# Nanobody mutations against a DUF2493 domain-containing protein

Target, a DUF2493 domain-containing protein from Lentisphaerota: MKLGITGSRSITQFDFMPYFMMKDKDFRAFCRKHGLGRRKITKVISGGARGIDSIAFQTAASVGIRNQQFLPDRKIFPGKLVLKAFQERNMQIVDHCDILLAIWDGKSHGTKNTLAYARKVNKPAFLIRITRYNSLM

Starting nanobody, numbered sequentially along the chain: QVQLQESGGGLVQAGGSLRLSCAASGNTSGISIMGWYRQAPGKEREFVAGIASTVTDYADSVKGRFTISRDNAKNTVYLQMNSLKPEDTAVYYCAAFSWLTNPVYWGQGTQVTVSS

In silico complex, binder last:
């Protein structure tokens, strides 16, 4: 299955391995509830932001899971067009995944808005809320 | 992959009009931006016009004379070029950005020649 990633730029440490390897019991139960319990993760889809996006990309690369990352070439197109493409990025991640994994600090608007969009389009979204004192290594 | 096919170039007298077309085919679902660049002999390639969703942008040298539009059903963008000047003579390249598949895709280019 294709796993979409969204998360706060402020989170600099997170262990994706339990989720990418389908070993986290709560995430497995969530996937099973949505008919994805027998599916392996074959692709990770994330944005190009720092924080959660970077950690997810690096972790997927380290274990040989295919990954896609939104990395606009700002030298080619004017900033006005690039900004519009960035504003639509999160919807495209949700639209192209089977399940969304969200790692949220409880404050970032980008992650909140992506979760709201996932609900609107009935995309399964698994939320992990991280406080500034609760880093999962 | 995305393939871009350009058409509509040619020779036109100053003050005339041309309409360029660029049809995208292949894995087009991730295309976020489409646009036009041009390159005159001995000059650097320059941005002409672009469209992302409903947002458009133009080089100052073509504002008011050129109009970009998109037909989403045909995955095609158009460049309507009016009031053409000899300075508009160049090879015009279609470009598309797709975040899902890979970096910017380019067409082969179409020659536009504006005679005085």
């Amino acid at each position: 299955m294709k796993l979409g990633i969204t998360g706060s730029r402020s989170i600099t440490q997170f262990d994706f391995m339990p989720y990418f390897m389908m070993k986290d019991k709560d995430f497995r139960a969530f996937c099973r509830k949505h008919g994805l319990g027998r599916r392996k993760i074959t692709k990770v889809i994330s944005g190009g932001a720092r924080g959660i996006d970077s950690i997810a990309f690096q972790t997927a690369a380290s274990v040989g899971i295919r990954n896609q990352q939104f990395l606009p070439d700002r030298k080619i197109f004017p900033g006005k067009l690039v900004l519009k493409a960035f504003q639509e990025r999160n919807m495209q991640i949700v639209d192209h995944c089977d399940i969304l994994l969200a790692i949220w600090d409880g404050k970032s608007h980008g992650t909140k808005n992506t979760l709201a969009y996932a609900r609107k389009v009935n995309k399964p979204a698994f939320l992990i809320r991280i406080t500034r004192y609760n880093s999962l290594m | 992959q995305v393939q871009l096919q350009e058409s509509g170039g040619g020779l036109v007298q100053a003050g005339g009009s041309l309409r360029l077309s660029c049809a995208a085919s292949g894995n087009t679902s991730g295309i976020s931006i489409m646009g036009w660049y041009r390159q005159a002999p001995g000059k650097e390639r320059e941005f002409v016009a672009g469209i992302a969703s409903t947002v458009t942008d133009y080089a100052d040298s073509v504002k008011g004379r050129f109009t970009i539009s998109r037909d989403n059903a045909k995955n095609t963008v158009y460049l309507q070029m009016n009031s053409l000047k000899p300075e508009d003579t160049a090879v015009y390249y279609c470009a598309a950005f797709s975040w899902l598949t890979n970096p910017v895709y380019w067409g082969q280019g179409t020659q536009v020649t504006v005679s005085s």

All structures and binding outcomes described here were computed, and none was measured.

## Round 1: A52->L

Nanobody A52, in CDR2, lay against L81 and K84 of a target helix. A52->L was predicted to leave binding essentially unchanged, and the starting sequence remained the working design. Leucine kept target K84 but traded L81 for A85, suggesting that the larger side chain fitted without adding much.

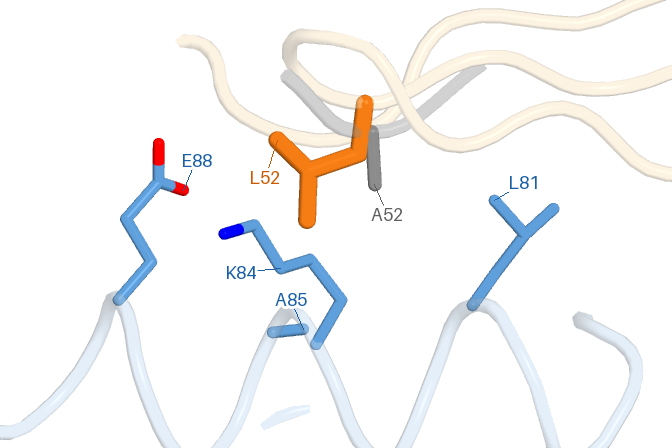
A52->L near target L81, K84, A85 and E88, with the old side chain gray, the new one orange and target residues blue. Only one of the repeated predictions is pictured each time, with dashes for its possible hydrogen bonds; the discussion ignores those that don't recur across predictions.

## Round 2: F97->T

In CDR3, F97 contacted target F70, L71, P72 and F77. Predicted binding was boosted by F97->T, which entered the working design. The pose shifted: threonine touched target D73, I76 and F77, and both it and nanobody S32 hydrogen-bonded to D73. A small hydroxyl-bearing residue probably suited this acidic loop position better than an aromatic ring, although hydrogen bonds to target Q68 and Q92 were lost.

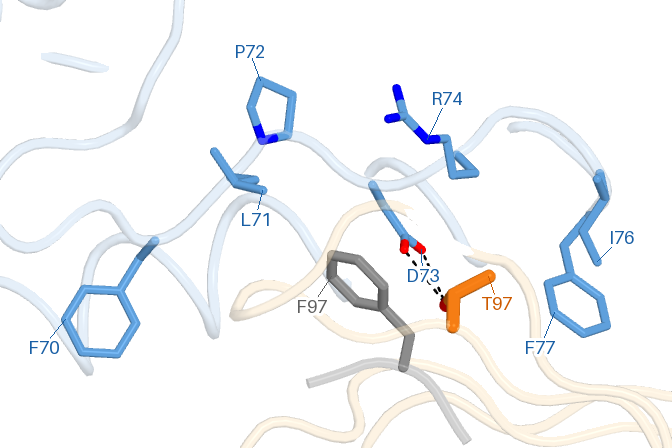
F97->T with target F70 to R74, I76 and F77.

## Round 3: A52->V

A52->V placed a branched side chain where alanine still touched target L81 and K84. It had no appreciable predicted effect on binding and was not kept. Valine added target A85, while nanobody S53 lost contact with K84, so the changes may have offset each other.

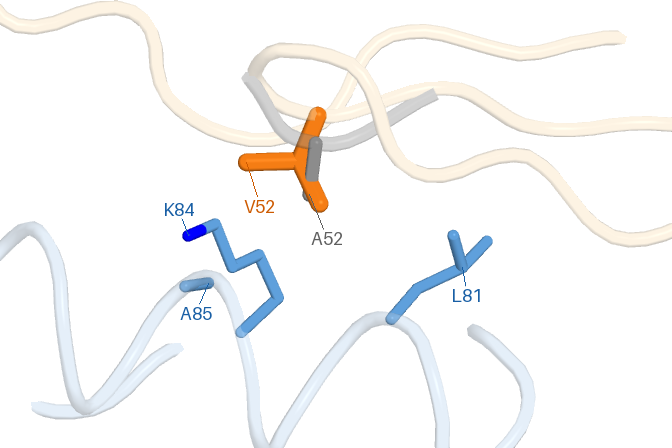
A52->V with target L81, K84 and A85.

## Round 4: T97->Q

T97 hydrogen-bonded to target D73 and rested against I76 and F77. T97->Q was predicted to diminish binding, so threonine stayed. Glutamine bonded to the backbone of target R74 instead of D73 and no longer touched I76. Polarity alone seemed insufficient, with the shorter threonine probably better placed to reach the carboxylate.

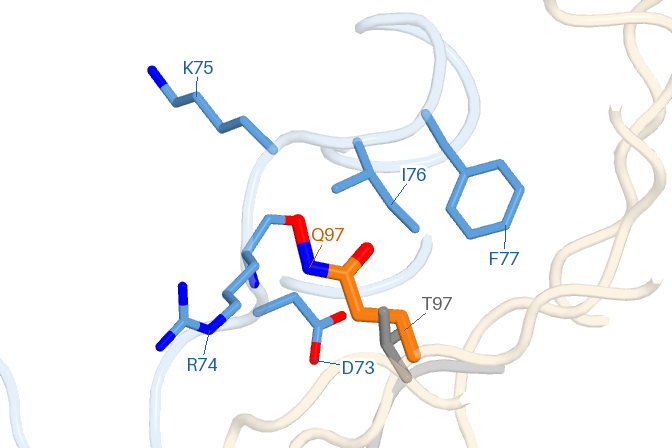
T97->Q with target residues D73 to F77.

## Round 5: N102->Y

CDR3 residue N102 touched target R74 and hydrogen-bonded to it through the backbone. With N102->Y, predicted binding stayed about level, and asparagine was retained. Tyrosine preserved that bond and reached target L71, but nanobody I33 and T97 lost packing against D73, perhaps cancelling any benefit.

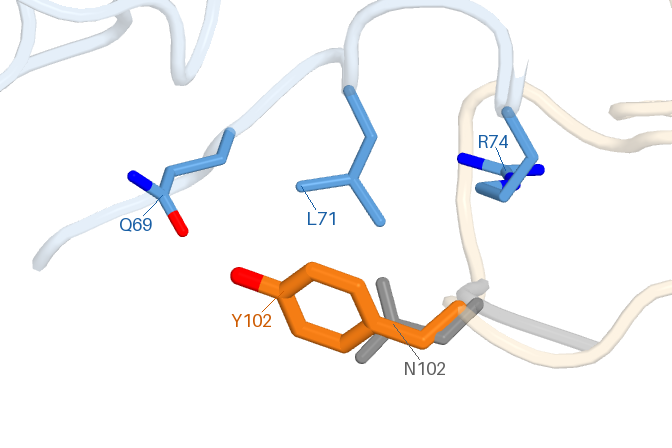
N102->Y with target Q69, L71 and R74.

## Round 6: G50->S

G50, in CDR2, only grazed target L81. G50->S was predicted to diminish binding sharply and was discarded. The variant could not be placed reliably on the target. There may be no room for even a small side chain here, although the sparse contacts of glycine did not establish a cause.

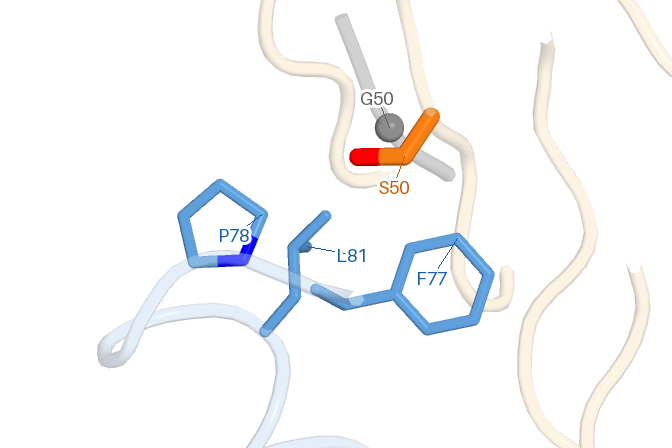
G50->S with target F77, P78 and L81.

## Round 7: G35->L + L100->I

G35 in CDR1 lay at the edge of contact with target F77, and L100 in CDR3 rested on target F70. Together, G35->L + L100->I were predicted to diminish binding greatly, and neither was kept. No dependable complex emerged. Leucine at 35 might have crowded F77, or isoleucine might have disturbed CDR3, but the two effects could not be separated.

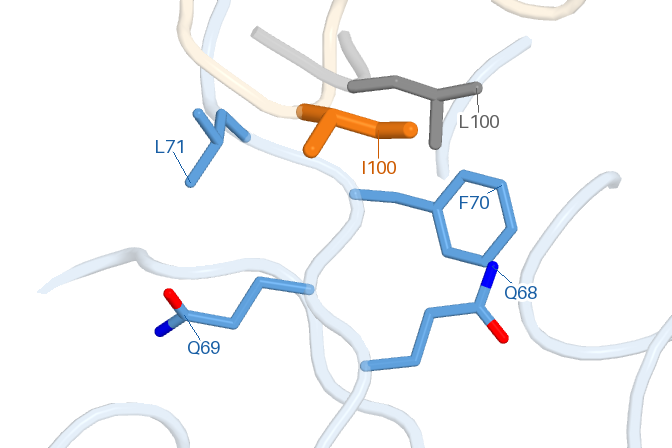
L100->I with target Q68 to L71, the variant superimposed on the earlier design's pose.

## Round 8: W99->N

W99, in CDR3, lay against target F70, E88, R89 and Q92 and formed a main-chain hydrogen bond with L71. Predicted binding was severely diminished by W99->N, so tryptophan remained. The binding mode became uncertain, plausibly because asparagine was too short to span the surface between the target's strand and helix.

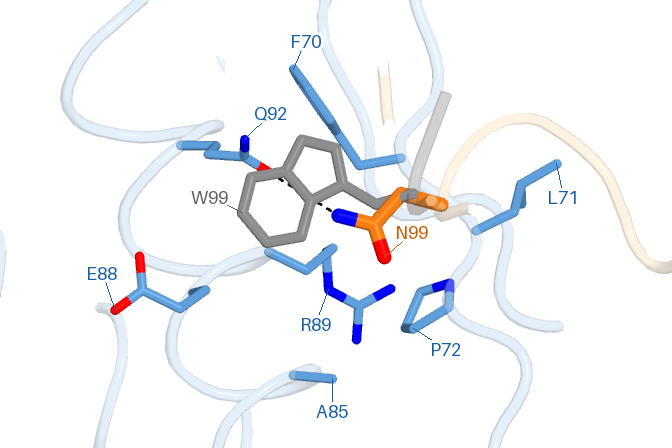
W99->N with target F70, L71, P72, A85, E88, R89 and Q92.

## Round 9: S32->D

The CDR1 residue S32 hydrogen-bonded to target D73. S32->D was predicted to diminish binding and was dropped. Aspartate formed a salt bridge with target R74 and touched A85, but both its own bond to D73 and that of nanobody T97 disappeared. Repulsion between the two carboxylates may have cost more than the salt bridge returned.

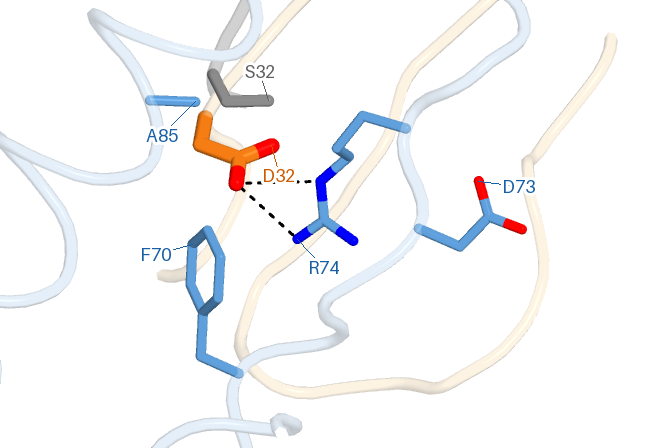
S32->D with target F70, D73, R74 and A85.

## Round 10: A95->L

A95, at the base of CDR3, made only marginal contact with target I76 and F77. Enlarging it through A95->L diminished predicted binding, and alanine was kept. Leucine reached F77, but nanobody Y37 lost that same residue, and I33 and T97 lost packing against target V82 and D73, respectively. The added bulk probably displaced its neighbours.

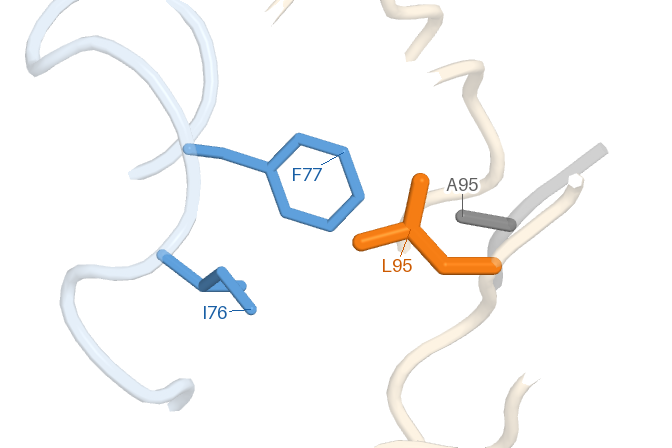
A95->L with target I76 and F77.

## Round 11: N102->W

N102->W returned to the asparagine that contacted only R74 on the target. The mutation was predicted to boost binding and joined the working design. Tryptophan lay across target L71, P72 and R74 and kept the backbone hydrogen bond to R74, while nanobody S98 and T101 gained similar bonds. The indole may have settled CDR3 against this loop more fully than tyrosine had, outweighing the loss of the bond between nanobody S32 and target D73.

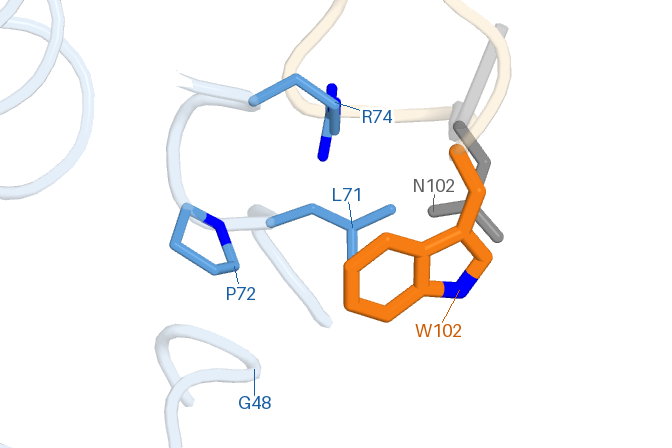
N102->W with target G48, L71, P72 and R74.

## Round 12: W99->R

W99 still covered target F70, E88, R89 and Q92 and paired with the L71 backbone. W99->R was predicted to diminish binding markedly and was not adopted. No trustworthy pose was obtained. In this background, a flexible, charged side chain apparently could not replace the broad packing of the indole.

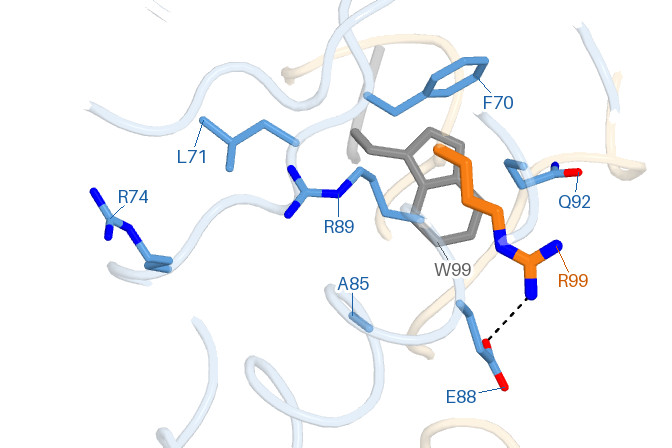
W99->R with target F70, L71, R74, A85, E88, R89 and Q92.

## Round 13: A52->L + W99->R

A52 touched target L81 and K84, and W99 spanned target F70, E88, R89 and Q92. The combination A52->L + W99->R was predicted to boost binding, and both mutations were carried forward. Arginine retained the tryptophan's contacts and added a salt bridge to target E88 and a hydrogen bond to Q92. Leucine met target K84, A85 and E88.

Leucine alone had been neutral in the starting design, and arginine alone had been strongly unfavorable, so the predicted gain appeared to be cooperative. Leucine may have steadied the helix around E88 enough for arginine to engage it.

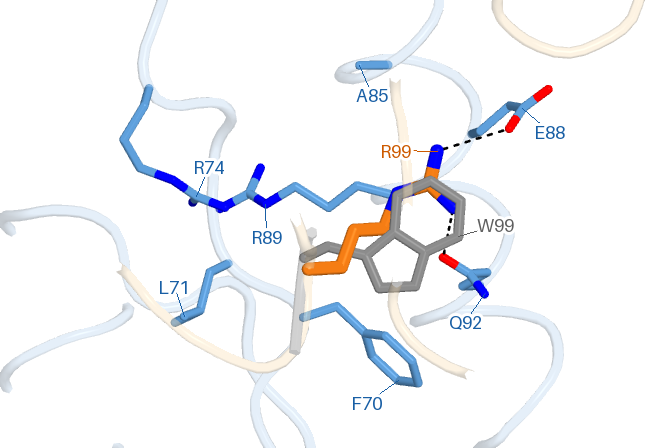
W99->R from the double mutant, with target F70, L71, R74, A85, E88, R89 and Q92.

## Round 14: W102->G + P103->A

W102 covered target L71, P72 and R74, while neighbouring P103 only brushed R74. W102->G + P103->A left predicted binding roughly unchanged, and the working design stood. Glycine scarcely reached L71 or R74, and alanine remained peripheral. The contacts did not explain this tolerance, though the indole may have mattered less once L52 and R99 were present in the nanobody.

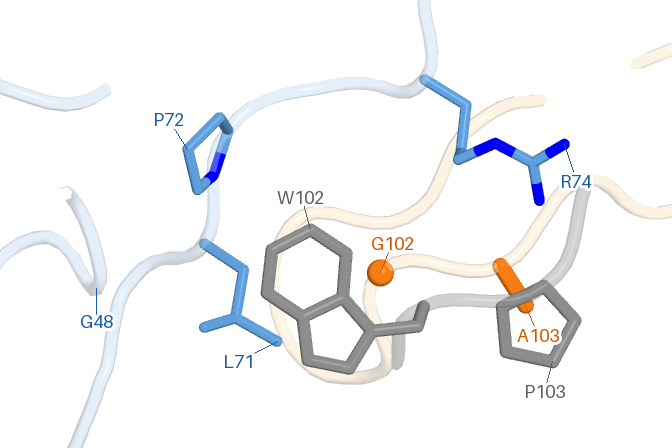
W102->G + P103->A with target G48, L71, P72 and R74.

## Round 15: I33->K + L52->A

I33, in CDR1, nestled against target F77, L81 and A85, and L52 contacted target K84, A85 and E88. I33->K + L52->A was predicted to diminish binding drastically and was rejected. The complex could not be modelled with confidence. Lysine would have brought charge into a hydrophobic patch, but the variant also restored the A52 and R99 pairing of round 12, so either mutation could have been responsible.

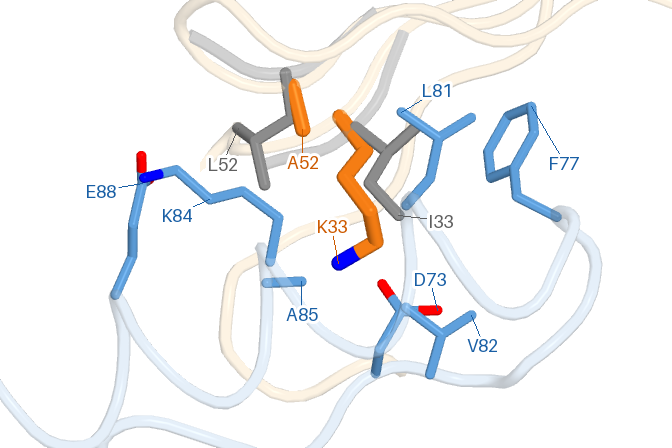
I33->K + L52->A with target D73, F77, L81, V82, K84, A85 and E88, superimposed on the earlier design's pose.

## Round 16: P103->A

P103->A on its own replaced the proline that lightly touched target R74. Binding was predicted to be much the same, and proline was retained. Alanine made equally little contact, consistent with a minor role for this position. A new salt bridge between nanobody R99 and target D73 brought no evident benefit.

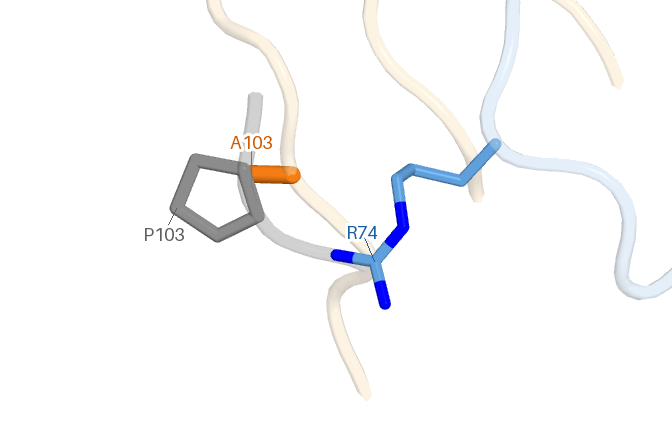
P103->A with target R74.

## Round 17: L52->F

L52 lay along target K84, A85 and E88. L52->F was predicted to diminish binding, so leucine remained. Phenylalanine touched the same three residues, but nanobody R99 lost its salt bridge to E88 and gained a hydrogen bond to the target A85 backbone. The ring may have been too bulky to preserve the arrangement around E88.

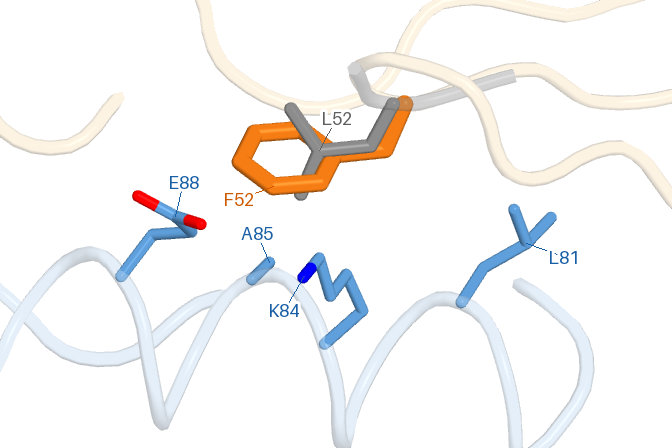
L52->F with target L81, K84, A85 and E88.

## Final design and target preferences

The best design, from round 13, carried A52->L + F97->T + W99->R + N102->W. Its predicted binding was greatly boosted over that of the starting nanobody, with moderate confidence in the modelled interface.

Final nanobody: QVQLQESGGGLVQAGGSLRLSCAASGNTSGISIMGWYRQAPGKEREFVAGILSTVTDYADSVKGRFTISRDNAKNTVYLQMNSLKPEDTAVYYCAATSRLTWPVYWGQGTQVTVSS

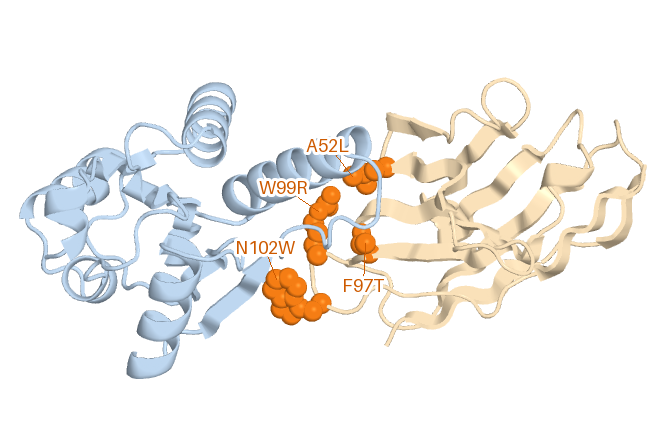
The final complex, with the target pale blue, the nanobody pale orange and side chains that differ from the start as orange spheres.

The predictions favored nonpolar coverage of target I76, F77, P78 and L81, supplied largely by nanobody I33 and the framework residues Y37, F47 and W106. Nearby, small residues were preferred: glycine at nanobody position 50, alanine at 95 and possibly glycine at 35, which was never changed alone.

Along the target loop, the models favored a short hydrogen-bonding side chain, nanobody T97, facing D73, and CDR3 backbone bonds to R74. Tryptophan at 102 helped when introduced but later appeared dispensable, and position 103 accepted alanine. Position 99 called for a large residue reaching from target F70 to E88 and Q92, either tryptophan or arginine, with arginine favored only alongside leucine at 52.

The predictions argued against extra bulk at nanobody positions 50 and 95, aspartate at 32, phenylalanine or glutamine at 97, asparagine at 99, and pairing R99 with alanine or phenylalanine at 52.